# Fitting a minibinder to an acyl-CoA thioesterase

A methionine in a loop of a Bacillaceae acyl-CoA thioesterase offered a binder two things at once: a flexible, greasy side chain to pack against and a backbone available for hydrogen bonds. A 63-residue minibinder was varied against the site around it. All structures and effects described here came from computation, and none from experiment.

Target sequence: MGKSSIRGNEYQTKVNFGDCDPAGIVFYPNFYRWMDQSTHHYFTALGHPTSHLVMKEKIGMPIVEAKCQFHSPLLFDDIVTIHSTIIEMKNKVFTINHDFYKDGKKVAGGYEVRVWCDMSSENMKAVTIPNDIRNAINHTESLV

Starting binder: MRVNEFYFMGYKLVSFDYEGEDYLVIIDEDGRIDSVDRLNTDDPPIDLDEVDDDFLNLVESFR

Structure prediction before any mutation:
């Protein structure tokens, strides 16, 4: 259950052989890949897929900070559920939190700080997050 | 002062805080500053011709 006024999203994936180091433990950069993928799923669930933002609206959401802390290992064939929610939204920047679960236990947690950037002109620039995006984030309960 | 440097689609993105405000500098592949923006306001990109020398020197140092 997310905060009453802020949308959450769930994204589930399975740990593949190629995600693991020689000891059968997830190679840590994959947590960052999964955070990025979960952000894409979040925006798809909002009705604003990132492919449409980039190709139709010329909007990018570059990361300017990302961090993940690892509490317990993930192994080959584990099912991982990632709960994502926007925990801070300012004028041109938002922070999306990602909590990783295995069997109902949190195994990792992290965040991404991203900037809403306009790529429609010769010079790319940070721009205000549109009201329709803000409203979608703030008025919807989690979609699972 | 916190400074984070990232790359996106050939651009260099430098975020930093300065005197209580968060900024983003976007620098193209040729080292040209595309924009400098306050992140926590709706303000348009900063006009570098109208900033003080300390701020300009800081932004130029990221190129």
């Amino acid at each position: 259950m997310g905060k009453s006024s802020i949308r959450g999203n769930e994204y589930q994936t399975k740990v593949n052989f190629g995600d693991c180091d020689p000891a059968g433990i997830v190679f840590y950069p994959n947590f960052y890949r999964w955070m990025d993928q979960s952000t894409h799923h979040y925006f798809t669930a909002l009705g604003h897929p990132t492919s449409h933002l980039v190709m139709k609206e010329k909007i990018g959401m570059p990361i300017v900070e990302a961090k993940c802390q690892f509490h317990s290992p993930l192994l080959f064939d584990d099912i991982v559920t990632i709960h994502s929610t926007i925990i801070e939204m300012k004028n041109k920047v938002f922070t999306i939190n990602h909590d990783f679960y295995k069997d109902g236990k949190k195994v990792a947690g992290g965040y991404e700080v991203r900037v809403w950037c306009d790529m429609s002109s010769e010079n790319m620039k940070a721009v205000t997050i549109p009201n329709d995006i803000r409203n979608a984030i703030n008025h919807t309960e989690s979609l699972v | 002062m916190r400074v984070n440097e990232f790359y996106f689609m050939g651009y260099k993105l430098v975020s930093f805080d300065y005197e209580g405000e968060d900024y983003l500098v976007i620098i193209d592949e040729d080292g040209r500053i595309d924009s400098v923006d306050r992140l926590n306001t709706d303000d348009p990109p900063i006009d570098l011709d109208e900033v003080d020398d300390d701020f300009l020197n800081l932004v130029e140092s990221f190129r």

That methionine, Met124, shared the site with the target's nonpolar Pro62, Val64 and Val115 and a polar loop around Lys92. The binder met them with four strands and their adjoining loops. Each variant was made from, and compared with, the best design so far, called the incumbent.

## 1. p.Leu39Phe

Against the incumbent, p.Leu39Phe likely lost on binding by a wide margin. The binder's Leu39 sat in a loop, pairing its backbone with that of the target's Lys92 and resting against Val115. With phenylalanine there, the binder could not be placed reliably. The rigid ring may have been too large to preserve the backbone pairing.

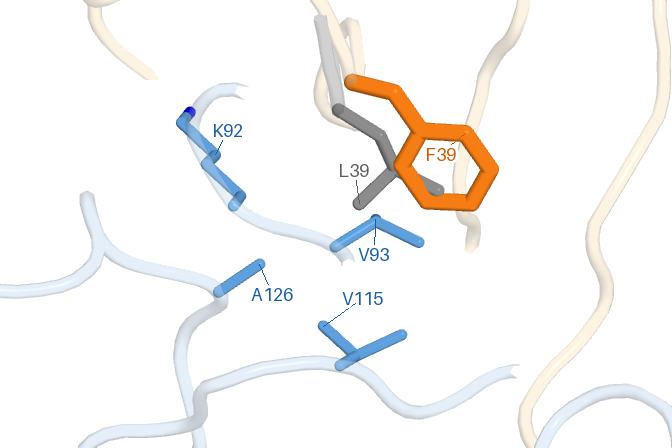
The p.Leu39Phe replacement, with the old side chain in gray, the new one in orange, and target residues Lys92, Val93, Val115 and Ala126 in blue. The close-ups each come from a single predicted structure, whose polar contacts are dashed; the description keeps to bonds found in a majority of the models.

## 2. p.Phe8Ile

The p.Phe8Ile variant was predicted to bind the target far worse. On the binder's first strand, Phe8 lay against the target's Gly60, Pro62, Met119 and Met124. Isoleucine yielded no trustworthy complex. It is hydrophobic too, but shorter and branched near the backbone, so it probably could not span these target loops as the flat ring had.

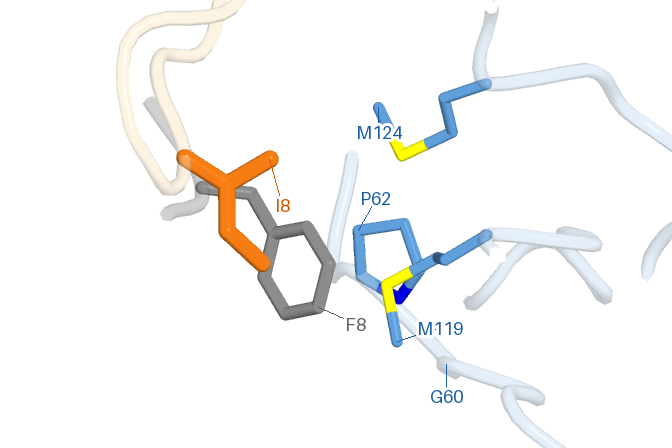
The p.Phe8Ile replacement with target residues Gly60, Pro62, Met119 and Met124.

## 3. p.Leu24Phe

Relative to the incumbent, p.Leu24Phe was likely detrimental to binding. Leu24, on the binder's third strand, touched the target's Val115, while phenylalanine also reached Val64, Cys117 and Ala126. Other contacts appeared too, but binder Phe6 left target Val64 and Glu65, and binder Asp34 lost its hydrogen bond to target Met124. The ring may have won its extra packing by displacing its neighbors.

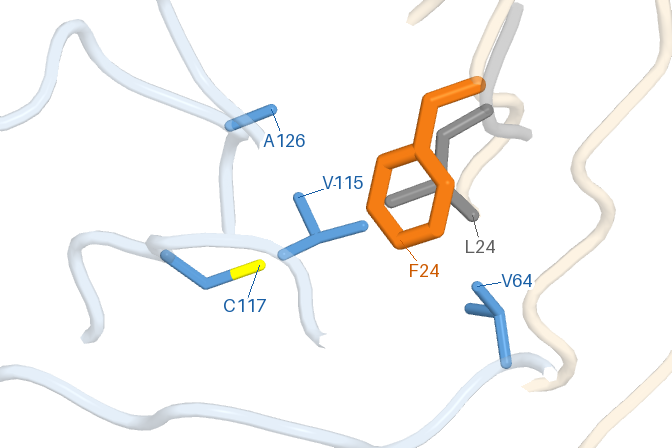
The p.Leu24Phe replacement with target residues Val64, Val115, Cys117 and Ala126.

## 4. p.Leu13Phe

Once p.Leu13Phe was introduced, the design became a weaker binder in the prediction. Leu13, on the binder's second strand, leaned on the target's Pro62. Phenylalanine kept that contact and added Cys117 and Met124, while binder Phe6 lost touch with target Glu65. Leucine's shape apparently suited this spot better, despite reaching less of the target.

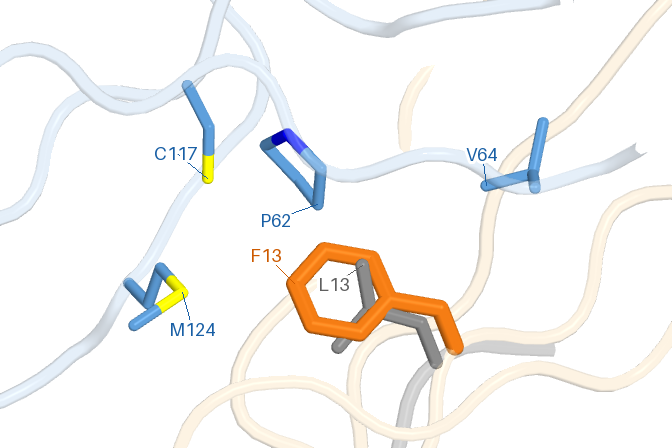
The p.Leu13Phe replacement with target residues Pro62, Val64, Cys117 and Met124.

## 5. p.Phe6Val + p.Leu13Met

In the model, p.Phe6Val + p.Leu13Met appeared to leave the design worse at binding. On the binder's first strand, Phe6 had covered the target's Ile63, Val64 and Glu65, whereas valine reached only Val64. Methionine preserved the contact with target Pro62. Reduced coverage of the target strand was a plausible cause, but neither replacement was tested alone.

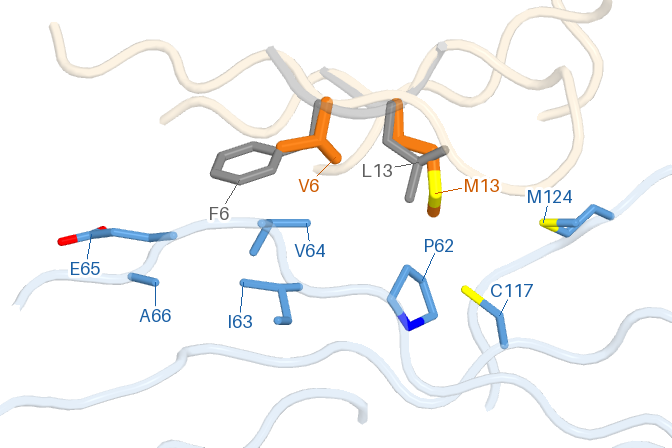
The p.Phe6Val + p.Leu13Met replacements with target residues including Pro62, Ile63, Val64 and Glu65.

## 6. p.Asp34Ala

Against the incumbent, p.Asp34Ala likely won on binding. Asp34, on the binder's fourth strand, had touched the target's Asn123 and hydrogen-bonded to the backbone of Met124. Alanine kept only the Asn123 contact, and the salt bridge from binder Asp37 to target Lys92 also disappeared. In exchange, binder Tyr11 gained a hydrogen bond to the backbone of target Glu122, and binder Leu13 reached target Met124.

Stripping water from a carboxylate is costly, so a small, neutral side chain may have let the target loop settle more comfortably. This variant became the incumbent.

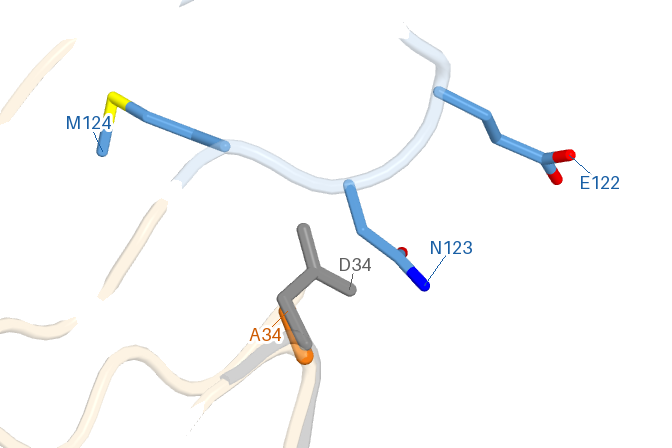
The p.Asp34Ala replacement with target residues Glu122, Asn123 and Met124.

## 7. p.Asp42Ile

The p.Asp42Ile variant was predicted to bind the target worse. From a binder loop, Asp42 had hydrogen-bonded to the target's Asn91 and Thr128. Isoleucine only grazed those residues and Lys92. The missing bonds were not necessarily the cause, since a branched, greasy side chain could itself have been a poor match for these polar surroundings.

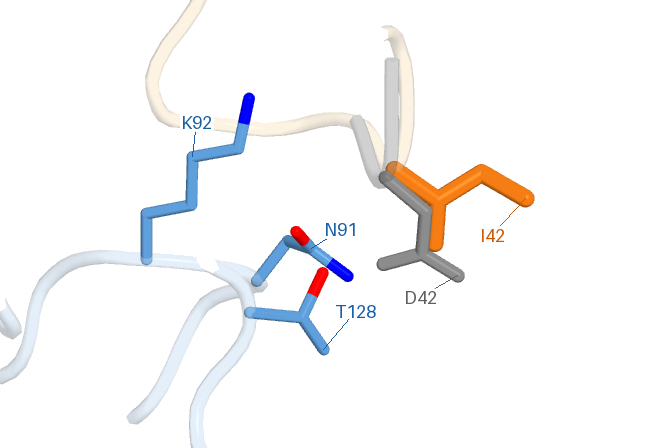
The p.Asp42Ile replacement with target residues Asn91, Lys92 and Thr128.

## 8. p.Arg2Phe

Relative to the incumbent, p.Arg2Phe was likely neutral for binding. Neither side chain made lasting contact with the target from this spot on the binder's first strand. The hydrogen bond between binder Tyr11 and target Glu122 vanished at no evident cost, suggesting that it was dispensable. Arginine stayed.

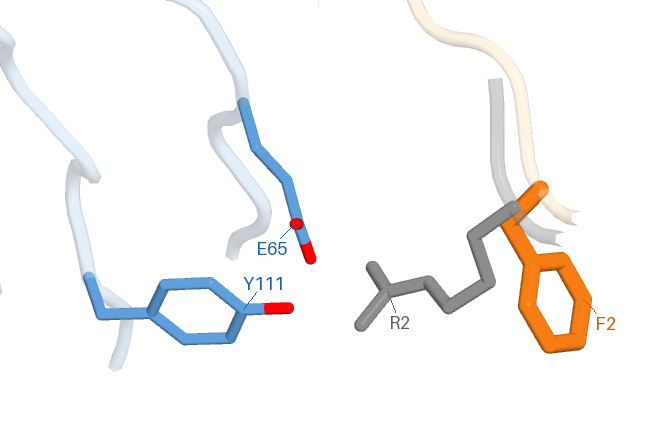
The p.Arg2Phe replacement with target residues Glu65 and Tyr111.

## 9. p.Asp37Asn

With p.Asp37Asn introduced, the design became a tighter binder in the prediction. On the binder's fourth strand, Asp37 had rested on the target's Ala126 and hydrogen-bonded to its backbone. Asparagine did the same and also packed against Lys125, although binder Leu13 slipped off target Met124.

The aspartate's salt bridge was already gone, so its charge may have offered little. A neutral amide of similar size is easier to bury and can both donate and accept hydrogen bonds. Asn37 joined Ala34 in the incumbent.

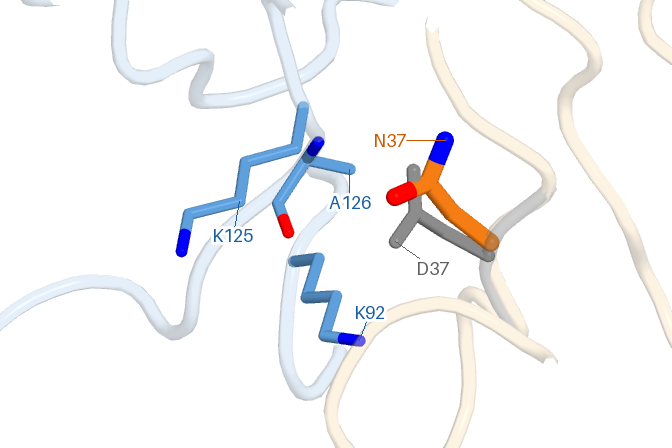
The p.Asp37Asn replacement with target residues Lys92, Lys125 and Ala126.

## 10. p.Glu29Ser

In the model, p.Glu29Ser appeared to leave the design no better or worse at binding. This binder loop position had no persistent partner on the target as either glutamate or serine, and the replacement was not kept.

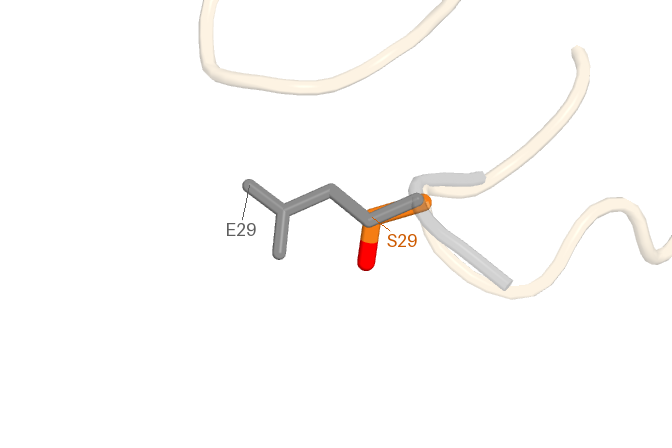
The p.Glu29Ser replacement, with no target residue near enough to draw.

## 11. p.Glu5Val + p.Asp30Asn

Against the incumbent, p.Glu5Val + p.Asp30Asn likely won on binding. Neither position 5, on the binder's first strand, nor position 30, in a loop, engaged the target steadily before or after, so the contacts did not explain the gain. Valine's preference for strands or the reduced negative charge might have helped, but neither replacement could be credited alone. Both entered the incumbent.

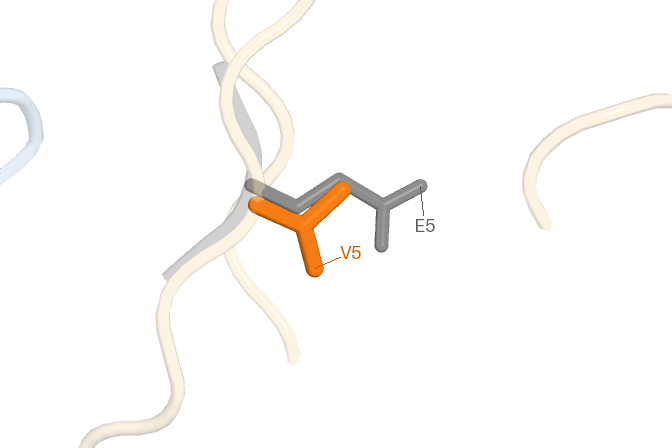
The p.Glu5Val replacement, with no target residue near enough to draw.

## 12. p.Phe6His + p.Asp42Pro

The p.Phe6His + p.Asp42Pro variant was predicted to bind about as well as the incumbent. By now, binder Phe6 touched only the target's Ile63. Histidine kept that contact, reached Val64 and hydrogen-bonded to its backbone. Proline rested on target Asn91 without the aspartate's hydrogen bonds, while the backbone of binder Thr41 gained one to target Lys92. Gains and losses may have canceled, or both may have been small. Neither replacement was kept.

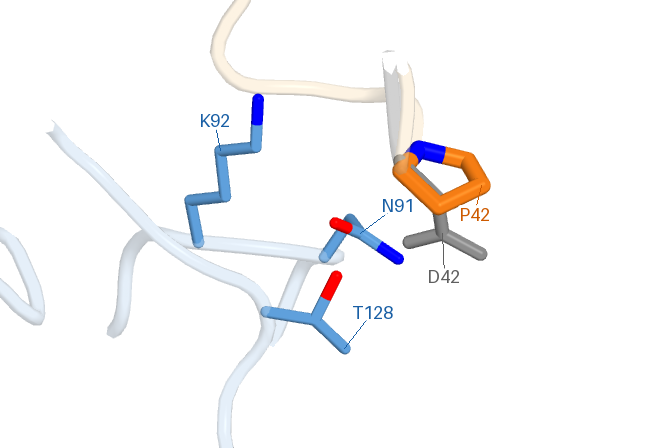
The p.Asp42Pro replacement with target residues Asn91, Lys92 and Thr128.

## 13. p.Asn40Tyr

Compared with the incumbent, p.Asn40Tyr was likely neutral for binding. Asn40, in a binder loop, only brushed the target's Lys90 and Asn91. Tyrosine lay against Lys90 and Val93, but binder Leu39 gave up a contact it had acquired with that same valine. One piece of packing seemed to have been traded for another, and the incumbent stood.

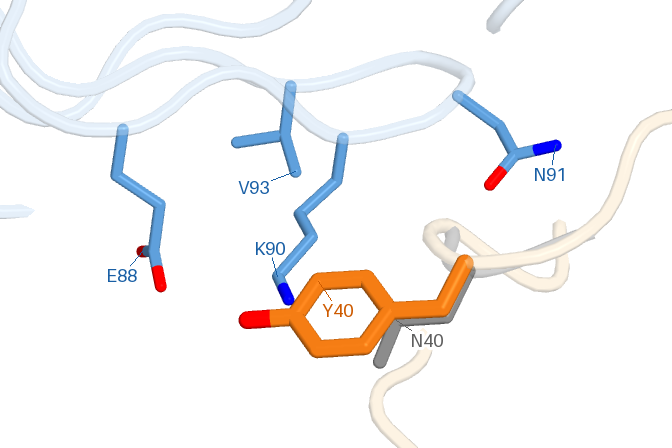
The p.Asn40Tyr replacement with target residues Glu88, Lys90, Asn91 and Val93.

## 14. p.Phe6Leu + p.Ser35Pro

Once p.Phe6Leu + p.Ser35Pro was introduced, predicted binding became far weaker. In the incumbent, Phe6 touched target Ile63, while Ser35, on the fourth strand, hydrogen-bonded to the backbone of target Met124 and leaned on Lys125. No dependable arrangement emerged for the variant. Proline lacks both a hydroxyl and a backbone NH and often disrupts strands, making it a natural suspect, though the leucine could have contributed.

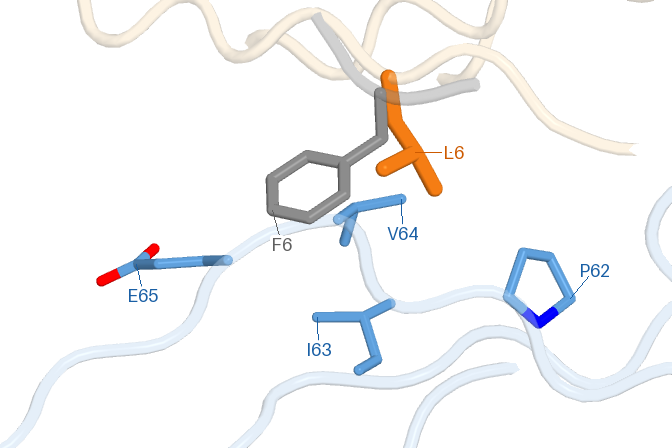
The p.Phe6Leu replacement with target residues Pro62, Ile63, Val64 and Glu65.

## 15. p.Ala34Tyr

In the model, p.Ala34Tyr appeared to leave the design much worse at binding. Alanine had touched the target's Asn123, and tyrosine added Met124. However, binder Phe8 lost target Gly60, and the binder's Tyr11 and Arg32 lost their hydrogen bonds to the target's Glu122 and Asn123, respectively. With alanine outperforming both aspartate and tyrosine, this position seemed to favor a small, uncharged side chain.

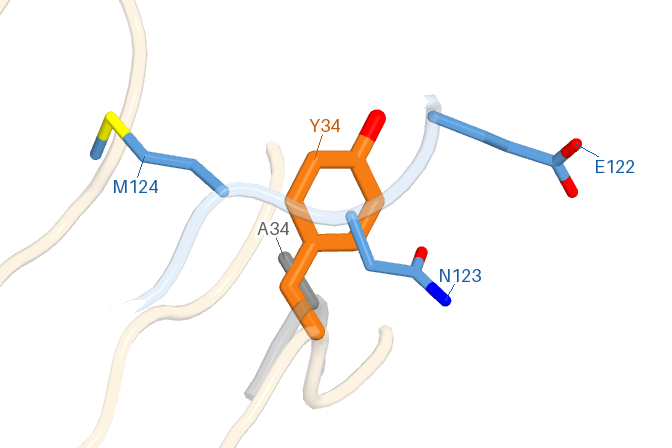
The p.Ala34Tyr replacement with target residues Glu122, Asn123 and Met124.

## 16. p.Asp42Glu

Against the incumbent, p.Asp42Glu likely tied on binding. The longer glutamate retained the charge but merely skimmed the target's Asn91, Lys92 and Thr128, without the aspartate's hydrogen bonds. A bond from the backbone of binder Thr41 to target Lys92 appeared and may have compensated. Aspartate stayed.

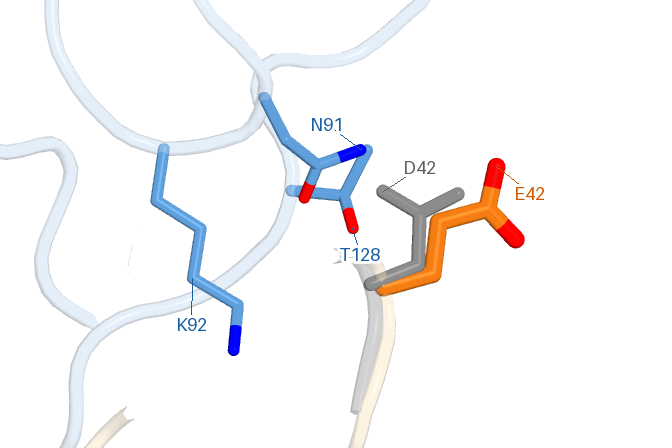
The p.Asp42Glu replacement with target residues Asn91, Lys92 and Thr128.

## 17. p.Asp42Ser

The p.Asp42Ser variant was predicted to bind about as well as the incumbent and was not kept. Serine also exchanged the hydrogen bonds to target Asn91 and Thr128 for glancing contact, so neither those bonds nor the charge seemed essential. Binder Thr41 again bonded to target Lys92, as it had in the proline and glutamate variants. The isoleucine variant had not gained that bond, which might explain its poorer showing, although it came from an earlier incumbent.

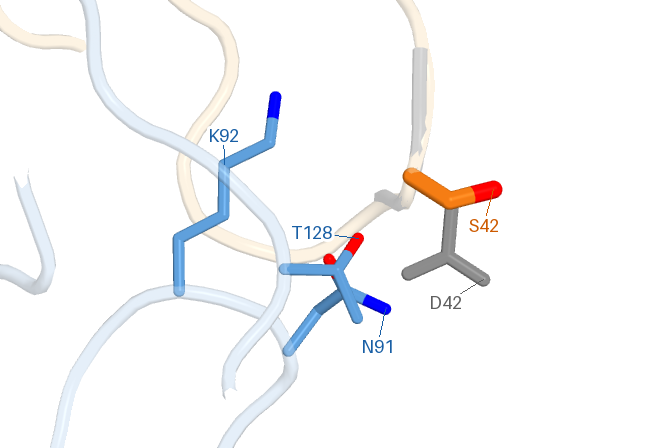
The p.Asp42Ser replacement with target residues Asn91, Lys92 and Thr128.

## The final design and what the target favored

The best design was variant 11, carrying p.Glu5Val + p.Asp30Asn + p.Asp34Ala + p.Asp37Asn. It was predicted to bind far better than the starting design, and its interface was modeled with confidence.

Final binder: MRVNVFYFMGYKLVSFDYEGEDYLVIIDENGRIASVNRLNTDDPPIDLDEVDDDFLNLVESFR

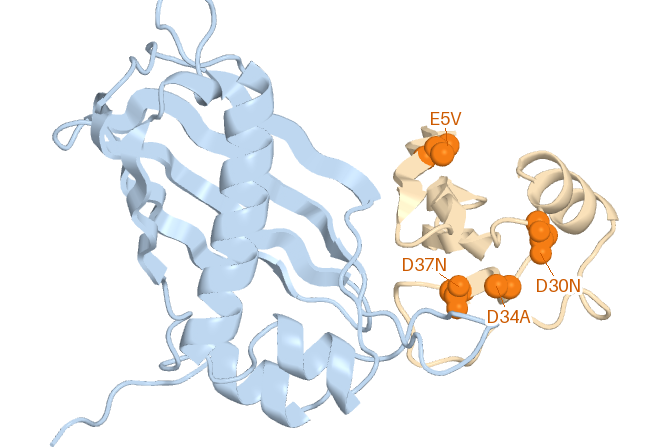
The whole final complex, with the target in pale blue, the binder in pale orange and the side chains that differ from the start as orange spheres.

On the nonpolar part of the site, the predictions favored an aromatic ring at binder position 8, against the target's Pro62, Met119 and Met124. They preferred leucine to phenylalanine at binder position 13, facing target Pro62, and at 24 and 39, facing target Val115. A ring at binder position 6 also looked useful, though that position was only changed in pairs.

Along the target loop around Met124, they favored a fourth strand with compact, neutral side chains: alanine at 34, asparagine at 37 and the original serine at 35, the latter two hydrogen-bonding to the target's backbone. Binder position 42 was more forgiving and accepted aspartate, glutamate or serine. Every retained replacement removed a negative charge, but doing so at 29 or 42 brought no gain.

The predictions argued against added bulk at binder positions 13, 24, 34 and 39, isoleucine at 8 or 42, and probably proline at 35. Larger side chains often touched more of this target while costing contacts elsewhere, so the favored residues were those that fitted their own spot and left room for their neighbors.